Q: The target is the HD subdomain of a bacterial metal-dependent phosphohydrolase, with this sequence: MSKQLMAALLLRMASYNGSDTRRIDHALKVYGYAQMIGGNEEMPAPVRANLLMAAVLHDIGIHNAEAKYHSAAGRYQEIEGPPVARAILEELGVPVEMAERVYFLVGHHHSYTQVDGPDFQALIEADFLVNIEEDGLSKESAASIGEKYFRTESGKALLSSLFGVSAE

The starting design is a minibinder of 71 residues: MRRLTLSELLEETRAFLDAIDRGELSSEEIDAIYERNFKQYEEMAERSDDPSVYAKGRDFRRDVRYHRRRQ

In silico complex, binder last:
Amino acid sequence: MSKQLMAALLLRMASYNGSDTRRIDHALKVYGYAQMIGGNEEMPAPVRANLLMAAVLHDIGIHNAEAKYHSAAGRYQEIEGPPVARAILEELGVPVEMAERVYFLVGHHHSYTQVDGPDFQALIEADFLVNIEEDGLSKESAASIGEKYFRTESGKALLSSLFGVSAE
Amino acid sequence: MRRLTLSELLEETRAFLDAIDRGELSSEEIDAIYERNFKQYEEMAERSDDPSVYAKGRDFRRDVRYHRRRQ
């Protein structure tokens, strides 16, 4: 995945969100943590590309969900996200086989019950790192999240550094 | 016990969002109910083995923000 393609994707995500700077900042933070985890976990380059694109686009369905259902509940985001991600990735010329994995990750990022690969695991951890802070979760919750749901060494190190908790 | 089930908490959330939409609550009342109910979502997630339960509290926070903004 080229540096130019990633820059174009980030700009398109920002343009899609417009004045919703909270959404843009959230996506940028998740992307940053996904980059840290994906770069330090010996992830194959195609898998890391899927992770990074999914991190940028994972919440892209929120505006349509709110407009149509007056709610950002996960089932609505899982319906609305993949078509928007598809339109963006097609515009950018991303190969369909790569884009199919990204649509899956976007459509299931609220359904963590069966993580099926290192890209999904890293996305979950990156999203938790951002949301622990944004949601104002307690140190007890951060520790519990780490103990129960973090698997990567990089993600555990980030959790510890950011929130002062041990992940086991 | 004072613990609510997820179903009960979701029902309370619907009533709360409806009250916001009807203009029935002051900003201070919304803050108080939000903080109380978000803590219940967090405590429920802490007791769960399903990480998606943390998303319910996140959805609650996002929905309260969305409904307040429309007022």
């Amino acid at each position: 995945m080229s540096k130019q393609l990633m820059a174009a994707l980030l700009l398109r995500m920002a343009s899609y969100n417009g004045s919703d700077t909270r959404r843009i900042d959230h996506a940028l933070k998740v992307y940053g943590y996904a980059q840290m985890i994906g770069g330090n976990e010996e992830m194959p380059a195609p898998v890391r590309a899927n992770l990074l694109m999914a991190a940028v686009l994972h919440d892209i369905g929120i505006h349509n969900a709110e407009a149509k259902y007056h709610s950002a509940a996960g089932r609505y985001q899982e319906i609305e996200g993949p078509p928007v991600a598809r339109a963006i990735l097609e515009e950018l010329g991303v190969p369909v086989e790569m884009a199919e994995r990204v649509y899956f990750l976007v459509g299931h990022h609220h359904s963590y019950t069966q993580v099926d690969g290192p890209d999904f695991q890293a996305l979950i951890e990156a999203d938790f790192l951002v949301n622990i802070e944004e949601d104002g979760l307690s140190k007890e919750s951060a520790a519990s999240i780490g103990e129960k749901y973090f698997r990567t060494e990089s993600g555990k190190a980030l959790l510890s550094s950011l929130f002062g908790v041990s992940a086991e | 016990m004072r613990r609510l089930t997820l179903s009960e908490l979701l029902e309370e959330t619907r009533a709360f969002l409806d009250a916001i939409d009807r203009g029935e609550l002051s900003s201070e009342e919304i803050d108080a109910i939000y903080e109380r109910n978000f803590k219940q979502y967090e405590e429920m997630a802490e007791r769960s083995d399903d990480p998606s339960v943390y998303a319910k509290g996140r959805d609650f926070r996002r929905d309260v923000r969305y409904h307040r903004r429309r007022q």

How does it sit on the target?

A: All the structures and binding outcomes here are computed, and none is measured. The binder lays its third helix across the target. At one end, its P51 and Y54 pack into a patch formed by the target's Y112, F128, L137, I145 and Y149. Midway, its R58 and R61 pair with acidic target residues, including D135. Farther along, its D63, Y66 and H67 hydrogen-bond to the target loop from H70 to A72. From the second helix, the binder's E42 and E46 reach the target's S138 and S141.

Q: The first variant combines D50->N and R70->Q. The binder's D50, in the loop before the third helix, makes a backbone hydrogen bond to the target's Y149, and its R70 grazes the target's H70. How would you characterise the outcome?

A: Binding is predicted to improve, so both replacements are carried forward. N50 only brushes the target's Y149, and Q70 has no lasting contact. The contacts do not explain the gain, and neither replacement can be credited alone.

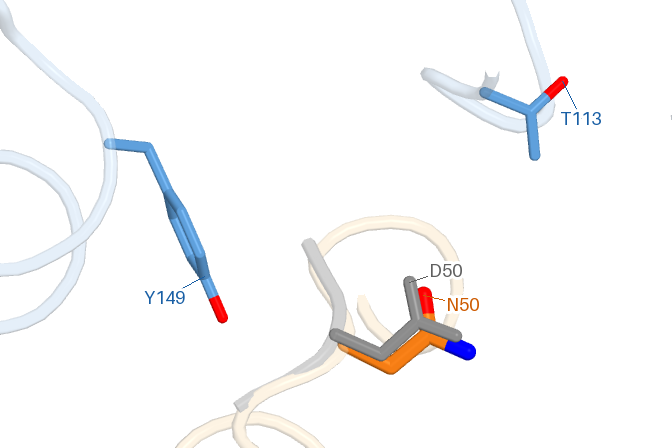
D50->N near the target's T113 and Y149, with the old side chain gray, the new one orange and target residues blue. Throughout, dashed lines are the polar contacts of just the one model drawn; the text counts only contacts that most of the models share.

Q: Next is Y54->L. This third-helix tyrosine packs against the target's F128, L137, S141, I145 and Y149. Does the variant bind more tightly or more loosely than the best design so far?

A: Neither; it is predicted to bind about as well, and Y54 stays. Leucine keeps the target's F128, I145 and Y149, and trades L137 and S141 for Y112. A sizeable nonpolar side chain seems able to stand in for the ring here.

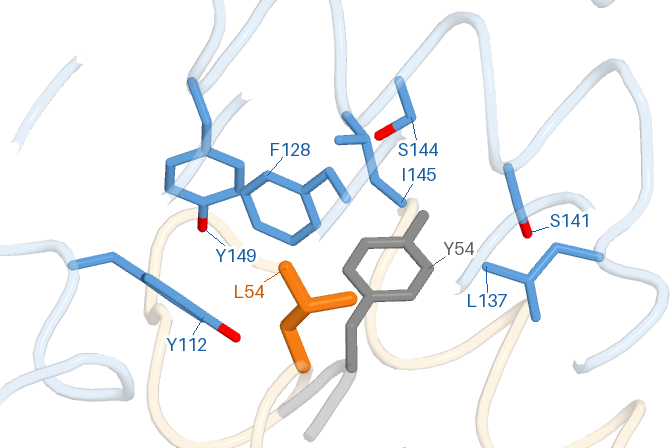
Y54->L among the target's Y112, F128, L137, I145 and Y149.

Q: The binder's A45, on the second helix, only skims the target's K148. Is A45->S enhancing, neutral or detrimental?

A: Enhancing, by the prediction, and S45 joins the best design so far. Its backbone hydrogen-bonds to the target's K148. Elsewhere, the binder's D21 gains a hydrogen bond to the target's H70, and its P51 and Y54 pick up the target's T113 and Y112 respectively, while a few other contacts lapse. Since the bond at position 45 does not use the serine hydroxyl, the benefit may come from a small shift in how the binder sits.

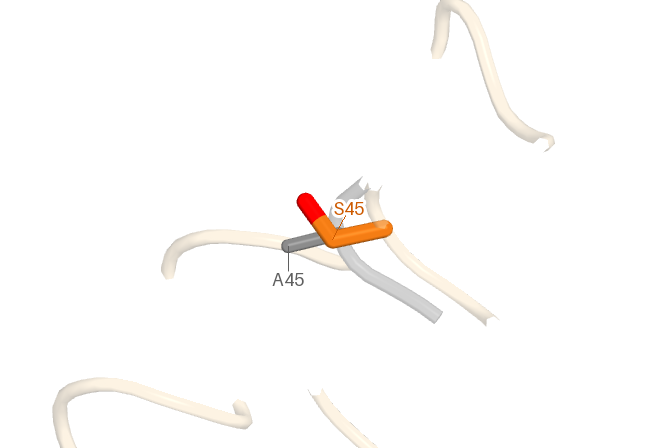
A45->S, with no target residue close enough to be drawn.

Q: The binder's A15, on the first helix, has no regular contact with the target. How does A15->R alter the interaction?

A: It leaves the predicted interaction essentially unaltered and is not kept. Arginine makes no steady contact either, so this position probably lies too far from the interface to matter much.

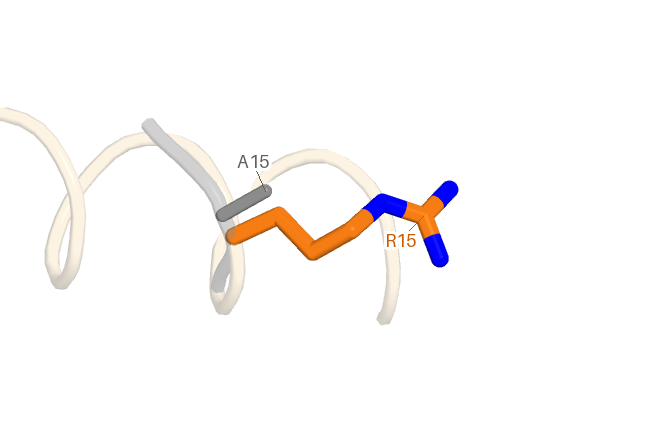
A15->R, with no target residue near enough to appear.

Q: Now take A55->F with R62->L, both on the third helix. In the best design so far, A55 has no stable contact and R62 hydrogen-bonds to the target's H110. How does this variant compare in affinity?

A: It is predicted to fall short, and both are dropped. F55 packs against the target's H110 and Y112, and L62 rests on the target's A72 without the old hydrogen bond. The binder's Y54 loses the target's Y112, and its R58 loses H110. The new ring may crowd out its neighbours, or the polar contact at 62 may be missed; the pair cannot tell us which.

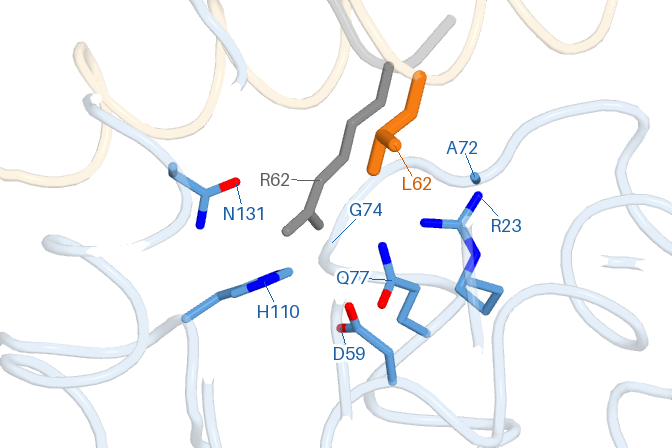
R62->L, with the target's R23, D59, A72, Q77 and H110.

Q: Another variant joins K39->R to Y54->L. The binder's K39, on the second helix, makes no steady contact, and its Y54 now packs against the target's Y112, F128 and I145. Is binding unchanged?

A: No, predicted binding goes down, and neither is kept. R39 just grazes the target's G136 and S138, while L54 keeps the tyrosine's partners and adds Y149. These contacts offer no clear cause. Leucine was tolerated before S45 arrived, so the loss could reflect R39, the changed background or the combination.

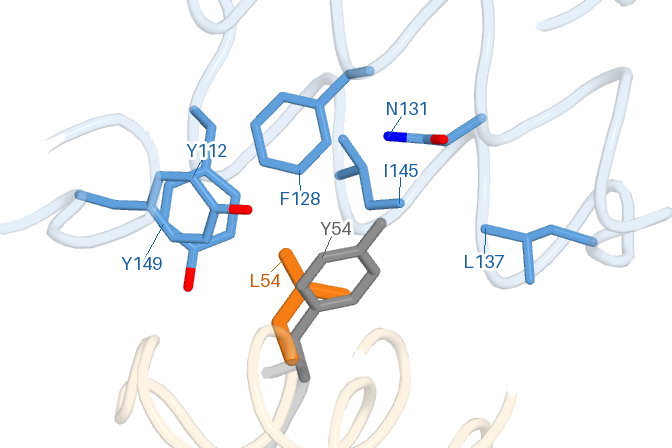
Y54->L beside the target's Y112, F128, I145 and Y149.

Q: The binder's R58, midway along the third helix, now lies against the target's H110 and hydrogen-bonds to its Y112. What is the outcome of R58->H?

A: Modelled binding is severely impaired, so arginine stays. Histidine gives up both partners, instead packing on the target's N131 and hydrogen-bonding to its D135. The binder's R65 also loses its salt bridge to that aspartate. Histidine is shorter and mostly uncharged, so arginine's reach, and perhaps its charge near the target's acidic residues, appears hard to replace.

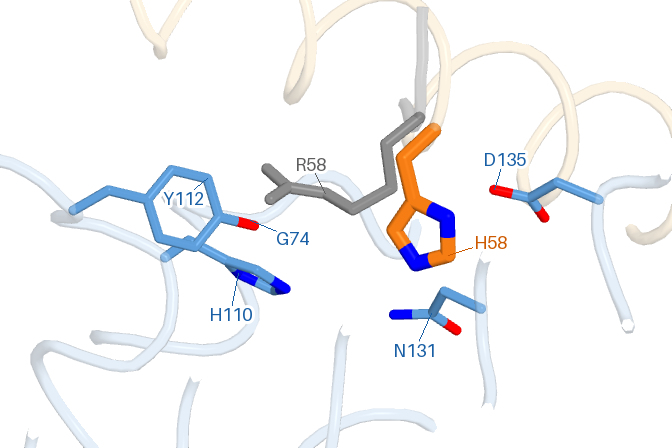
R58->H, with the target's H110, Y112, N131 and D135.

Q: That R65, on the same helix, also packs against the target's R22 and sits near the like charges of both R22 and R23. Does R65->K bind more tightly or more loosely?

A: Neither, according to the prediction, and R65 remains. Lysine keeps the salt bridge to the target's D135 and no longer engages the target's arginines. Either positive side chain seems to serve, with lost packing perhaps offsetting reduced repulsion.

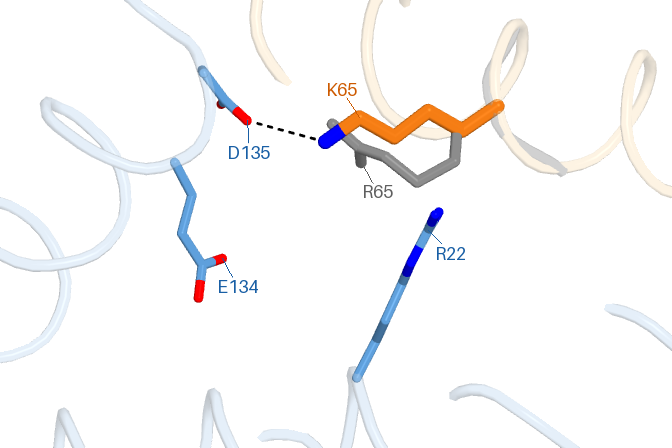
R65->K near the target's R22, E134 and D135.

Q: The binder's Y34, on the second helix, has no persistent contact with the target. How would you classify Y34->E?

A: Strongly detrimental to predicted affinity, and it is discarded. Glutamate makes no steady contact either, yet the binder's R61 loses its packing on the target's D135, R65 loses its salt bridge there, and D21 loses its bond to the target's H70. The effect looks indirect. Tyrosine may help hold the binder's helices together, a job that a charged side chain would do poorly.

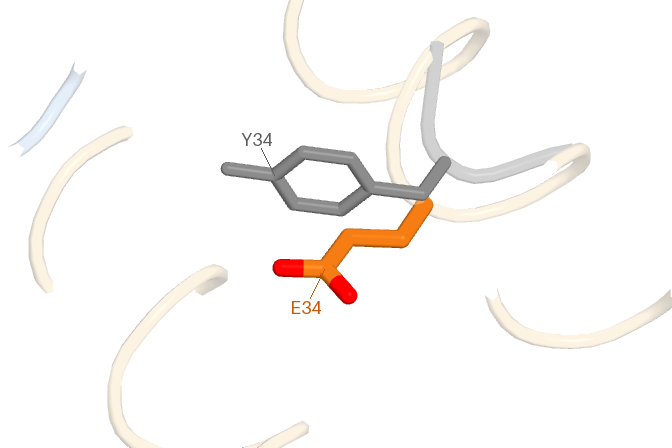
Y34->E, with no target residue within drawing distance.

Q: Return to the binder's Y54, packed against the target's Y112, F128 and I145. How does Y54->H alter the interaction?

A: The computed interaction is greatly diminished, so Y54 stays. Histidine retains only the target's I145. Leucine kept contact with the target's aromatic rings and was tolerated on its own, which suggests that this patch wants nonpolar bulk more than a ring as such. Histidine is probably too polar for it.

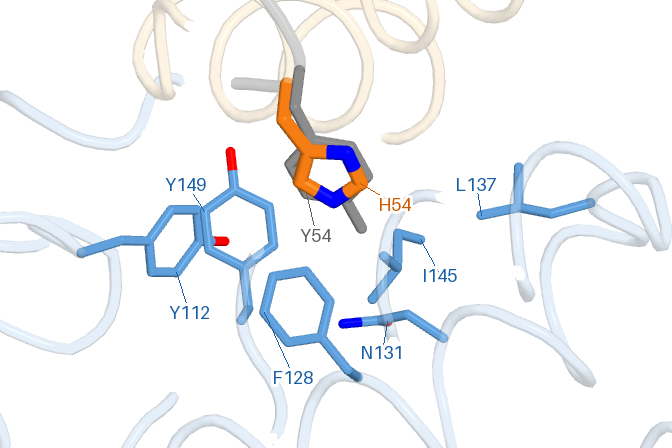
Y54->H among the target's Y112, F128, L137 and I145.

Q: Consider E46->L with R61->L. The binder's E46 hydrogen-bonds to the target's S138 and S141 and packs against E140 and S141. Its R61 packs on the target's D135 and forms a salt bridge with it. How does the variant compare with the best design so far?

A: Its predicted affinity falls far short, and neither replacement is adopted. Both leucines keep the packing, but the hydrogen bonds and salt bridge are gone. The binder's R58 also moves from the target's H110 and Y112 to N131. Either set of lost polar contacts could be responsible, judging from this pair alone.

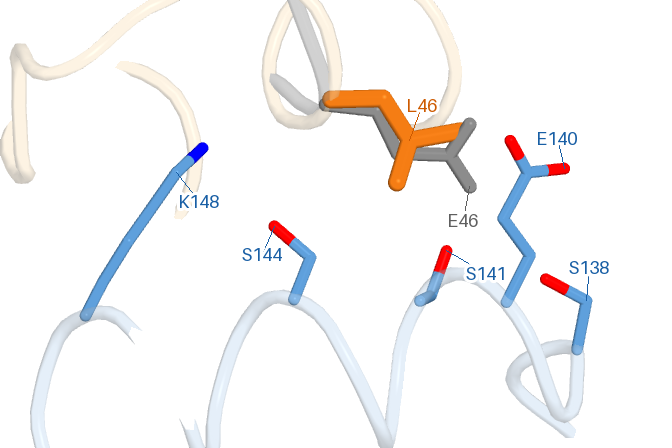
E46->L beside the target's S138, E140, S141 and K148.

Q: What about A55->F together with R58->H? The binder's A55 has no steady partner, and its R58 engages the target's H110 and Y112. Does that leave binding unchanged?

A: No, it is predicted to drop sharply, and the pair is set aside. F55 packs against the target's H110 and Y112, while H58 again turns to N131 and D135. R58->H alone gave a large loss, so it could account for this one. Covering arginine's former partners with phenylalanine does not appear to compensate.

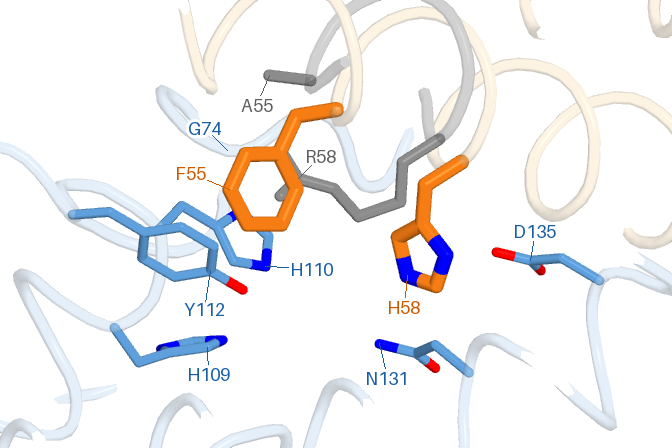
R58->H and A55->F, with the target's H110, Y112, N131 and D135.

Q: Now take E46->L alone, at the glutamate that bonds to the target's S138 and S141 and lies against E140. How would you characterise it?

A: Predicted binding is about unchanged, and E46 is retained. Leucine packs only on the target's E140, so the hydrogen bonds seem dispensable. That points to R61->L as the likely cause of the earlier large loss, plausibly because it leaves the target's D135 facing a nonpolar group in place of a positive charge.

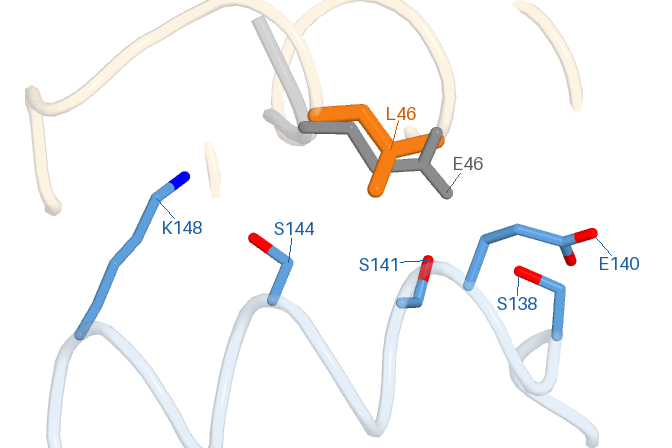
E46->L near the target's S138, E140 and S141.

Q: Next come R58->L and H67->N. The binder's R58 contacts the target's H110 and Y112, while its H67, late in the third helix, packs on the target's H70 and hydrogen-bonds to its backbone. Is binding tighter or looser?

A: Much looser, in the prediction, and neither is kept. The variant cannot be placed reliably on the target, so its new contacts are unknown. The loss fits the need for arginine suggested by R58->H, though H67->N may contribute.

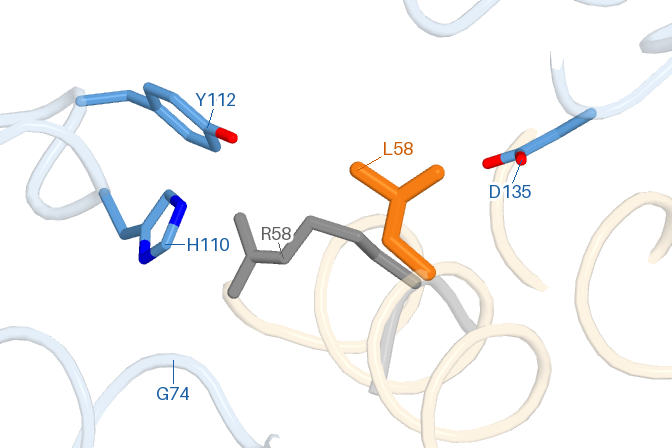
R58->L laid onto the earlier design's pose, with the target's H110, Y112 and D135.

Q: E46->G removes the side chain that reaches the target's S138, E140 and S141. Is it enhancing, neutral or detrimental?

A: Neutral for predicted affinity, so the best design so far stands. Glycine makes just a backbone hydrogen bond to the target's K148. With leucine and glycine both tolerated, the glutamate seems to add little despite its contacts, perhaps because water satisfies the target's serines about as well.

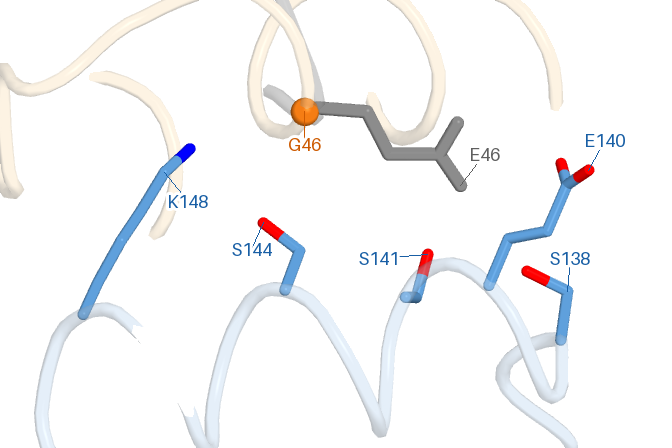
E46->G, with the target's S138, E140, S141 and K148.

Q: Take S45->A with P51->L. The backbone of the binder's S45 bonds to the target's K148, and its P51, at the start of the third helix, packs against the target's Y112, T113 and Y149. How does the interaction change?

A: It is predicted to be greatly diminished, and both are dropped. A45 has no steady contact. L51 trades the target's T113 for F128 and adds a backbone hydrogen bond to Y149, while the binder's Y54 loses the target's Y112. Undoing the helpful serine probably costs something, and leucine may shape the start of the helix less well than proline, but their shares cannot be separated.

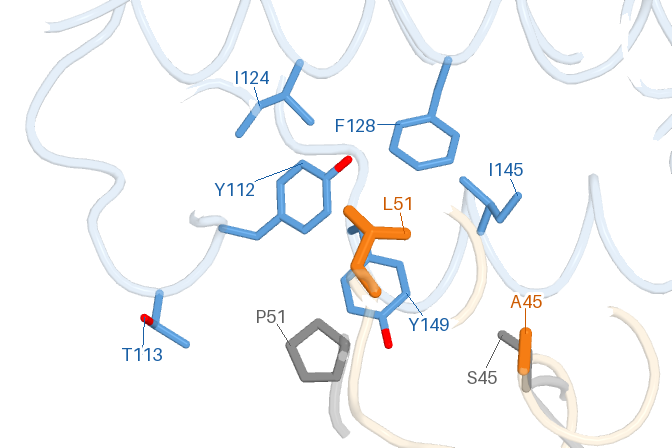
P51->L and S45->A, with the target's Y112, T113, F128 and Y149.

Q: Which design comes out best overall?

A: The one carrying A45->S, D50->N and R70->Q. It is predicted to bind better than the starting design, with a confidently modelled interface, and its sequence is: MRRLTLSELLEETRAFLDAIDRGELSSEEIDAIYERNFKQYEEMSERSDNPSVYAKGRDFRRDVRYHRRQQ

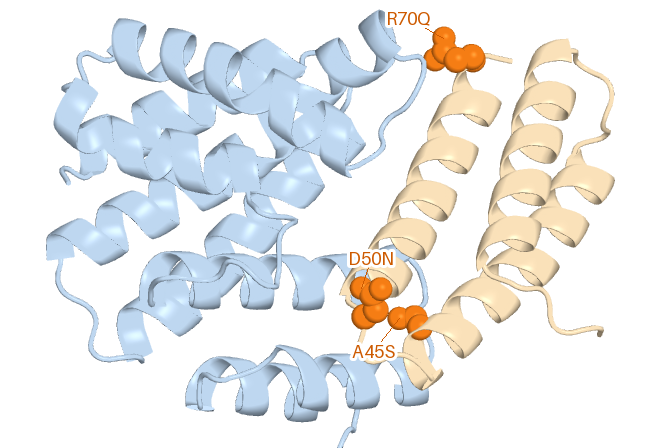
The whole final complex, with the target pale blue, the binder pale orange and the side chains that differ from the start as orange spheres.

Q: What does this target want from a binder?

A: The predictions favor an interface carried by the third helix. Binder position 54 needs nonpolar bulk against the target's Y112, F128 and I145, with tyrosine the safest choice. Position 58 favors arginine, reaching the target's H110 and Y112. Position 61 appears to need a positive partner for the target's D135, and either arginine or lysine serves at 65. Serine is favored at 45, as is N50 together with Q70, while 15 and 46 tolerate the replacements tried.

The predictions argue against histidine at binder position 54 or 58, glutamate at 34 even though it makes no steady target contact, and probably leucine at 61. It is prudent to keep the binder's P51, A55, R62 and H67, although the evidence for each comes only from paired replacements.